The starting design is a 115-residue nanobody modelled against a DUF1433 domain-containing protein from Staphylococcus epidermidis. Its three CDR loops and part of its framework lie across the target's strands and neighbouring loops.

Target: MKRKSQKQNIMMNKKKITLFLKYNMKDFRGIKFTEHKRNQMGNFVFKGYVNDDKNKNFTATAYHDDDYQFEGTIGWSEGLSELEKVDLKSVSEIKKEEKNKKDEN

Starting design: QVQLQESGGGLVQAGGSLRLSCAVSGITISKYQMYWYRQAPGKQRELVAIIITPNRTQYADSAKGRFTISRDNTKNTVYLQMDNLKPEDTAVYYCNAFTFRGDYWGQGTQVTVSS

Predicted complex (target, then binder):
């Protein structure tokens, strides 16, 4: 059985968090990750901010029930919450919608 | 400004129960990951339970089946129900809100379980 490295898991989760924020916030213009760690229960935890504005920050967890892969719901600062779209979509939902749009065209 | 205040600790005999409360002001707890930690004398602080938005939970092995983390968003309060308490559960219990700007901690509440 192949196990992905922690470096591979970190890279994959950063990509998923970026996709999530890109599709679920208004006016997404970029992201910066400032910290990541594993907590004592083995989850991957990420901190960062968007749009070059540290007041628009987040804390994201790749939870064990999601096979330690980020799917959605995170801690949003008040500044970032102001840009939140009405109907949030999980990473899996976003990927499914992108595949469907590509297949239709 | 964010404030967390724990309550509900005390002295209880082994096999007993306690419910800890963490009243939070300055943030809306439903938007954040909330944690219970504990620290026994001479030991490092350990993570006991997590509640993640929307309502996912995770527990340390020592707490599974005995402790339940929950929250009441209308009261902006996090709870830790502790059942079948053991002397090794004796510790100061801390509520924690994990944010980008750092962690917010309460002052802690002492739980002492006598044999």
């Amino acid at each position: 059985m192949k196990r992905k490295s922690q470096k591979q898991n970190i890279m994959m989760n950063k990509k998923k968090i970026t996709l999530f924020l890109k599709y679920n916030m208004k006016d997404f213009r970029g992201i910066k990750f400032t910290e990541h760690k594993r907590n004592q229960m083995g989850n991957f935890v990420f901190k960062g901010y968007v749009n070059d504005d540290k007041n628009k920050n987040f804390t994201a967890t790749a939870y064990h029930d999601d096979d330690y892969q980020f799917e959605g719901t995170i801690g949003w600062s008040e500044g970032l919450s102001e840009l939140e779209k009405v109907d949030l979509k999980s990473v899996s939902e976003i990927k499914k919608e992108e595949k469907n749009k590509k297949d239709e065209n | 400004q964010v404030q967390l205040q724990e309550s509900g600790g005390g002295l209880v005999q082994a096999g007993g129960s306690l419910r800890l409360s963490c009243a939070v002001s300055g943030i809306t707890i439903s938007k954040y990951q909330m944690y219970w930690y504990r620290q026994a004398p001479g030991k490092q602080r350990e993570l006991v339970a997590i509640i993640i938005t929307p309502n996912r939970t995770q527990y340390a092995d020592s707490a599974k089946g005995r402790f339940t983390i929950s929250r009441d968003n209308t009261k902006n309060t996090v709870y830790l129900q502790m059942d079948n308490l053991k002397p090794e559960d004796t510790a100061v219990y801390y509520c924690n809100a994990f944010t980008f700007r750092g962690d917010y901690w309460g002052q802690g509440t002492q739980v002492t379980v006598s044999s």

Numbering runs sequentially along each chain, without an antibody scheme. CDR1 reaches target T59, T61, W76 and E84, while CDR2 meets target M41, Y63 and D66. CDR3 covers the area around target K47 and Y49, and the framework rests against target Q40.

Computation supplies every structure here and every verdict on whether binding rises, falls or holds; nothing is measured. Each trial alters the working design, the best so far, and is compared with it.

## Trial 1

What does F98I do in CDR3?

Result: The modelled interface improves. Phenylalanine lies against target K37, V45, K47 and T59, whereas isoleucine only grazes K47 and T59. Binder D103 gains a salt bridge to target K47, perhaps because removing the ring makes room. F98I is kept.

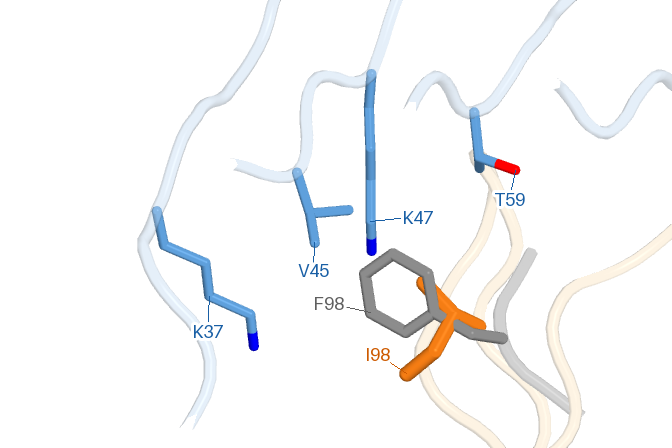
F98I beside target K37, V45, K47 and T59, with the old side chain gray, the new orange and target residues blue. Each close-up shows one of several predicted models, with close polar atoms joined by dashes; the discussion ignores those that don't recur across predictions.

## Trial 2

How does I52A/F100W fare?

Result: The predicted effect is positive. Alanine gives up isoleucine's packing against target T61 and T73. Tryptophan covers much the same patch as phenylalanine, but its ring NH can donate a hydrogen bond, and one forms with target T34. Binder Q33 also gains contacts with target T59, Y63 and T73. Both mutations carry forward, their contributions unseparated.

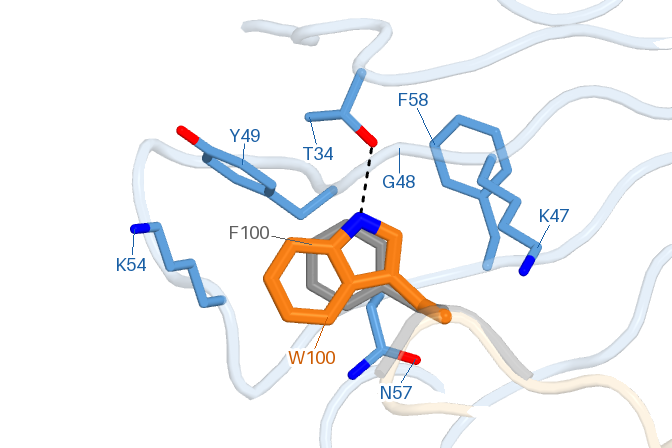
F100W among target T34, K47, Y49 and N57.

## Trial 3

What follows from Y32N in CDR1?

Result: The modelled interface improves. Tyrosine's hydrogen bond to target E78 goes, and asparagine merely brushes target G75 and W76. The benefit may lie in CDR3, where binder W100 and R101 gain hydrogen bonds to target T59 and K54, respectively. Y32N joins the working design.

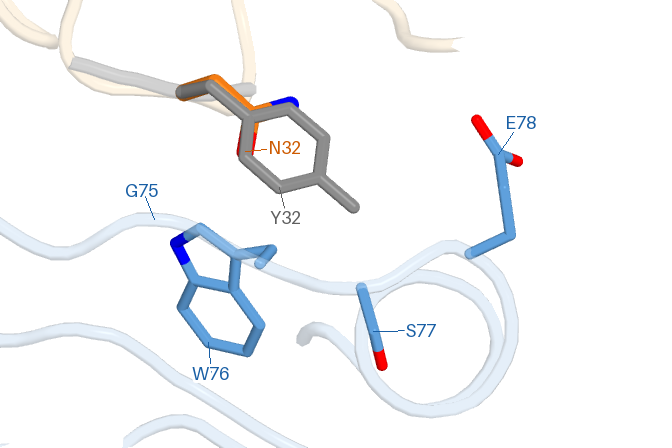
Y32N near target G75, W76 and E78.

## Trial 4

What does K31H bring next door?

Result: The predicted effect is strongly negative. Histidine preserves the backbone hydrogen bond with target W76 but loses the salt bridge to target E84. Shorter and mostly uncharged, it probably cannot replace lysine's reach and charge. K31 stays.

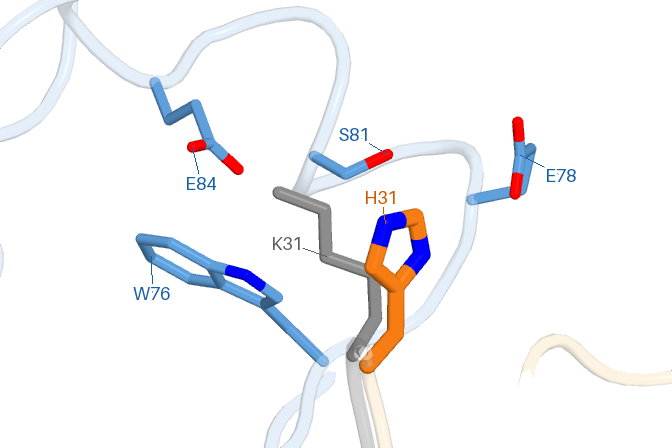
K31H with target W76 and E84.

## Trial 5

How does CDR3 respond to W100T?

Result: The modelled interface deteriorates sharply. Threonine still meets target K47 and hydrogen-bonds to N57, but tryptophan's contacts with target T34, G48, Y49, K54 and T59 disappear. A small side chain apparently cannot span this broad patch, so W100 remains.

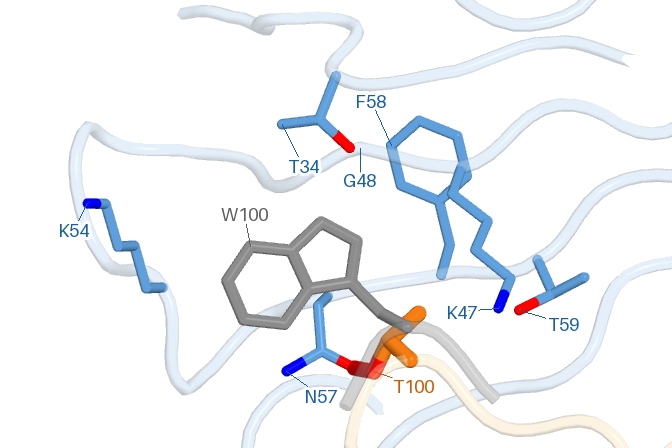
W100T beside target T34, K47, K54 and N57.

## Trial 6

What happens when Q33R adds a charge to CDR1?

Result: A large negative effect is predicted. Glutamine hydrogen-bonds to target T61 and the T59 backbone while resting against T73. The variant cannot be placed reliably, so a poor fit for the longer arginine is only an inference. Q33 is retained.

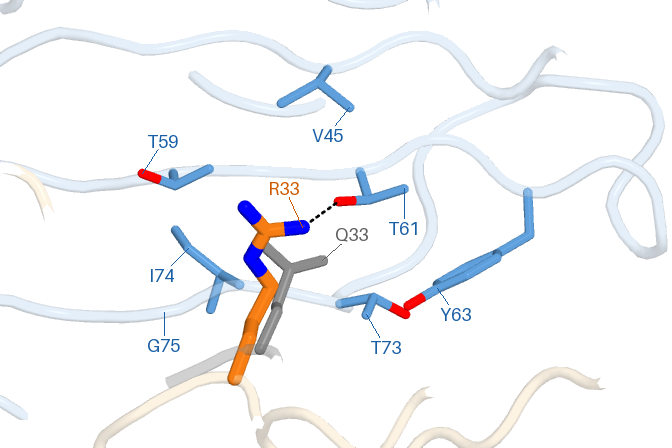
Q33R near target T59, T61 and T73.

## Trial 7

And what does arginine do nearby, in Y35R?

Result: The modelled interface deteriorates greatly, leaving no dependable binding arrangement. Tyrosine only skims target N39, which does not explain so large a change. Y35 stays.

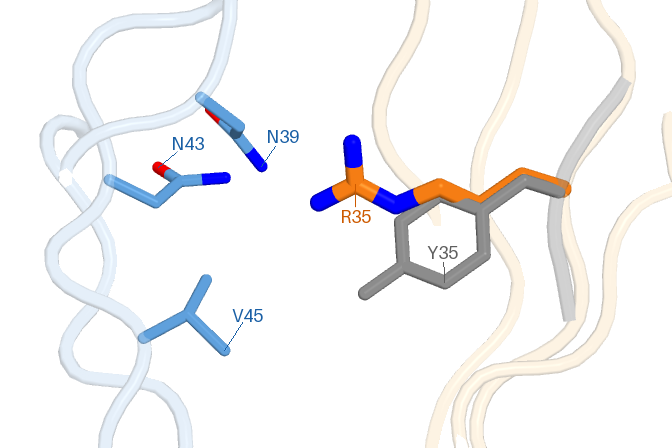
Y35R laid onto the earlier design's pose, with target N39, N43 and V45.

## Trial 8

Where does R56I take CDR2?

Result: The predicted effect is heavily negative. Arginine lies along target Y63 and pairs with D66; isoleucine touches target G72 instead. Binder R45 and W100 also lose hydrogen bonds to target Q40 and T34, suggesting that arginine helps orient the whole nanobody. R56 remains.

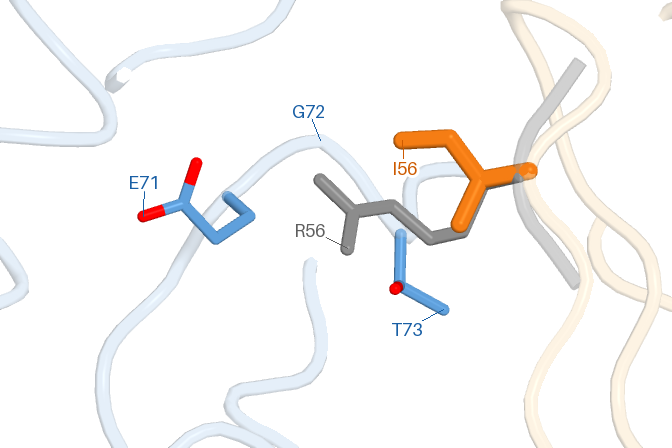
R56I near target E71, G72 and T73, with the old binder laid onto the new pose.

## Trial 9

What if Y59G removes a side chain altogether?

Result: The modelled interface deteriorates severely. Tyrosine has only glancing contact with target M41, yet the glycine variant finds no trustworthy placement. The ring may support CDR2's shape, which flexible glycine could loosen. The mutation is dropped.

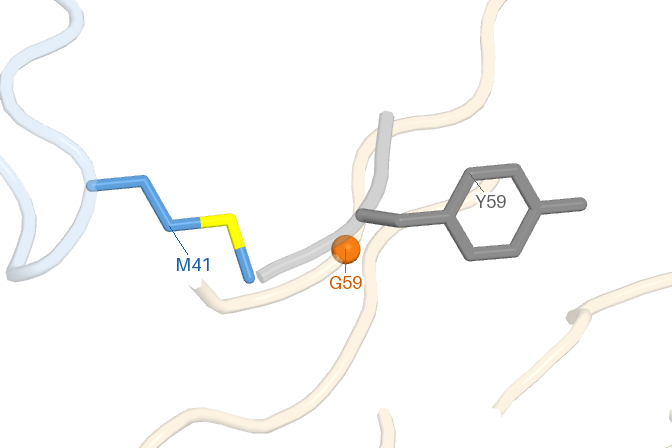
Y59G beside target M41.

## Trial 10

How does the charge reversal D103R play out?

Result: Its predicted effect is strongly negative. Aspartate's salt bridge to target K47 is lost, and arginine sits near the positive charge of target K37. Repulsion plausibly replaces attraction, and D103 stays.

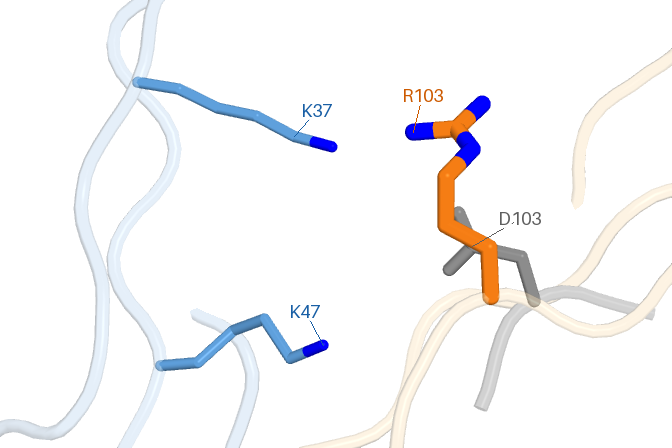
D103R with target K37 and K47.

## Trial 11

What comes of K31E/I50M?

Result: The modelled interface deteriorates steeply, with no reliable pose. In the working design, lysine pairs with target E84 and isoleucine rests on target M41. Glutamate could repel E84, but the pair leaves the blame unassigned. Neither mutation is kept.

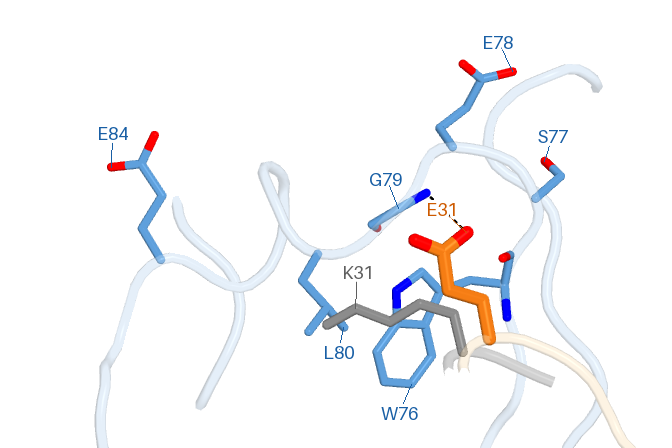
K31E near target W76, E78 and E84.

## Trial 12

What does exchanging rings through Y59H do?

Result: The predicted effect is negative. Histidine, like tyrosine, just grazes target M41. Elsewhere, binder Q33 loses its packing against target T73, and binder R101 its hydrogen bond to target K54, hinting at an indirect shift. Y59 remains.

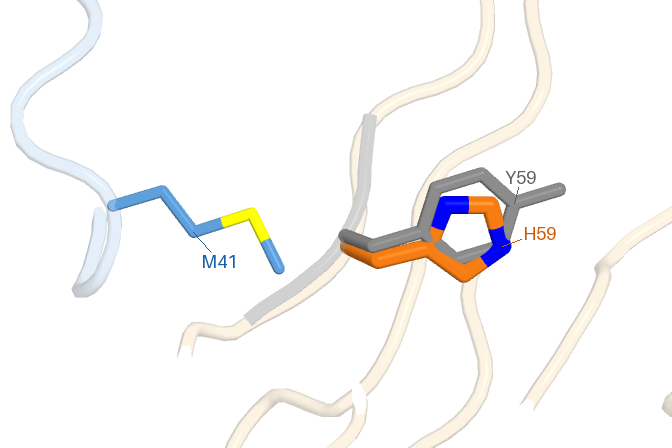
Y59H next to target M41.

## Trial 13

How does Q58E, from amide to acid, turn out?

Result: The modelled interface deteriorates. Glutamate keeps the contacts with target M41 and N43 and adds a hydrogen bond to H64, but no longer lies against target Y63. The new bond may not repay the lost packing and the cost of partly burying a charge. Q58 stays.

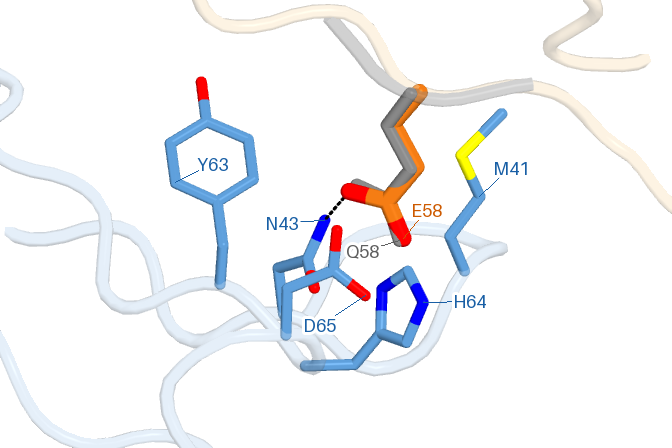
Q58E among target M41, N43, Y63 and H64.

## Trial 14

What about a long, charged side chain, with Y59R?

Result: A negative effect is predicted. Contact with target M41 stays marginal, so the contacts offer no explanation. Arginine and histidine both cost less than glycine, consistent with bulk here supporting the nanobody itself. Tyrosine is retained.

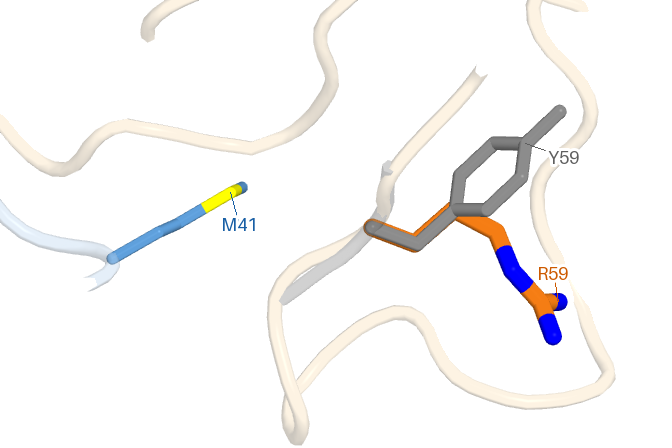
Y59R alongside target M41.

## Trial 15

What does N32S/I50W produce?

Result: The modelled interface deteriorates greatly. Serine makes no lasting target contact, and tryptophan trades isoleucine's partner, target M41, for target T61, Y63 and T73. Binder Q33 loses its own packing against T73, possibly through crowding, though neither mutation is tested alone. Both are discarded.

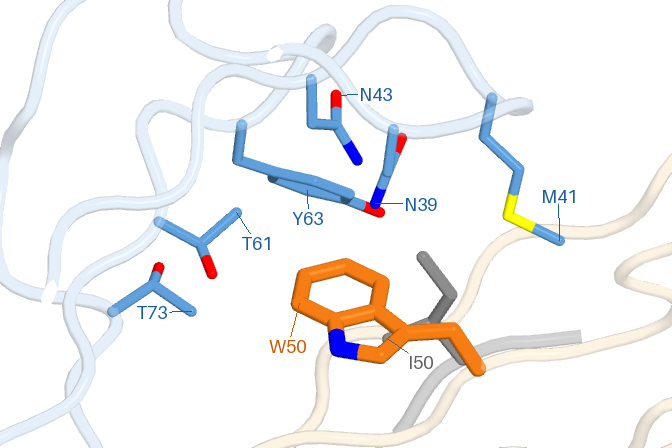
I50W among target M41, T61, Y63 and T73.

## Trial 16

How does CDR2 take to T53R?

Result: The predicted effect is strongly negative. Threonine and arginine alike only brush target T73, leaving the outcome unexplained by contacts. T53 stays.

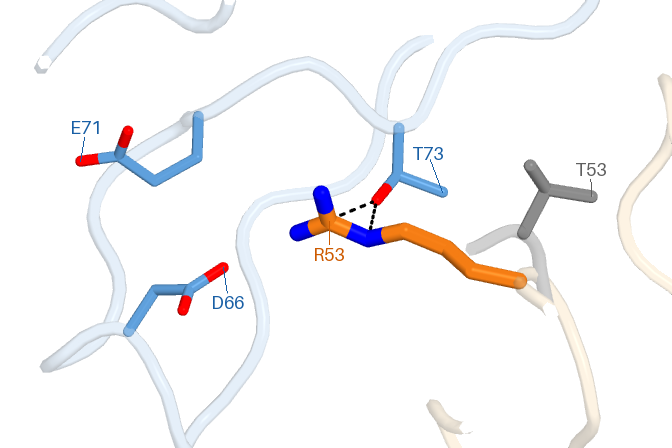
T53R near target D66, E71 and T73, with the old binder laid onto the new pose.

## Trial 17

What happens when K31V/W100N alters CDR1 and CDR3 together?

Result: The modelled interface deteriorates sharply. Valine loses lysine's links to target W76 and E84, while asparagine reduces tryptophan's broad footprint to a light touch on target N57. Binder T99 and R101 lose hydrogen bonds too. Either mutation could contribute, and neither carries forward.

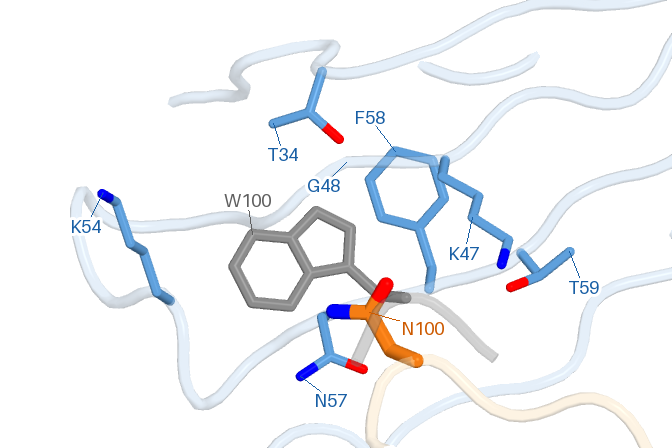
W100N beside target T34, K47, K54 and N57.

## Trial 18

What does I50Y do on its own?

Result: The predicted effect is large and negative. Isoleucine sits against target M41, whereas the tyrosine variant cannot be positioned with confidence. A compact, branched side chain may suit this site, which also fits the paired trials with methionine and tryptophan. I50 remains.

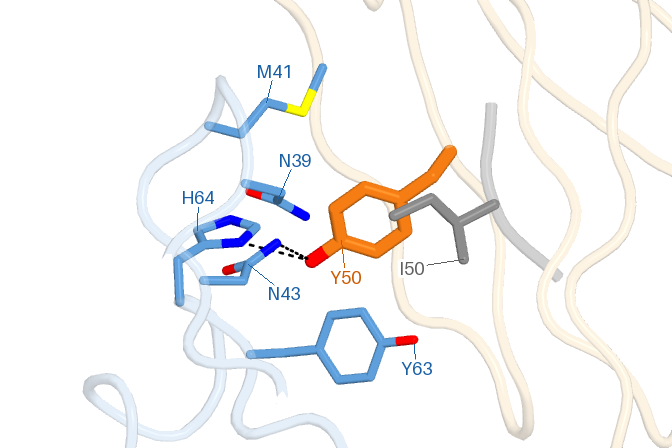
I50Y near target M41, N43 and Y63.

## The final design

The best design comes from trial 3 and carries Y32N/I52A/F98I/F100W. Its modelled interface improves greatly on the start and is predicted with confidence.

Final design: QVQLQESGGGLVQAGGSLRLSCAVSGITISKNQMYWYRQAPGKQRELVAIIATPNRTQYADSAKGRFTISRDNTKNTVYLQMDNLKPEDTAVYYCNAITWRGDYWGQGTQVTVSS

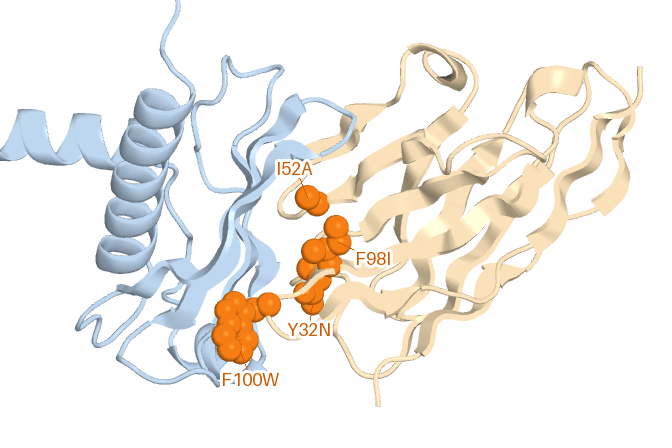
The final complex, with the target pale blue, the binder pale orange and side chains that differ from the start as orange spheres.

## What does this target want?

In CDR3, the predictions favor a large aromatic, W100, over the target's K47, Y49 and N57 patch, and an acid, D103, opposite target K47. In CDR1, they favor positive K31 facing target E84 and neutral, polar Q33 bonding to target T59 and T61.

In CDR2, they favor aliphatic I50 against target M41, positive R56 at target Y63 and D66, and the amide of Q58 between target M41, N43 and Y63. Framework R45 and L47 hold target Q40 through their backbones, though neither is varied.

Smaller side chains are favored at binder positions 32 and 98, where less direct contact accompanies new bonds elsewhere. The predictions discourage breaking the salt bridges, shrinking binder W100, putting an aromatic at binder position 50, or introducing arginine at 33, 35 or 53. They also favor keeping binder Y59: a residue that hardly meets the target is not necessarily free to change.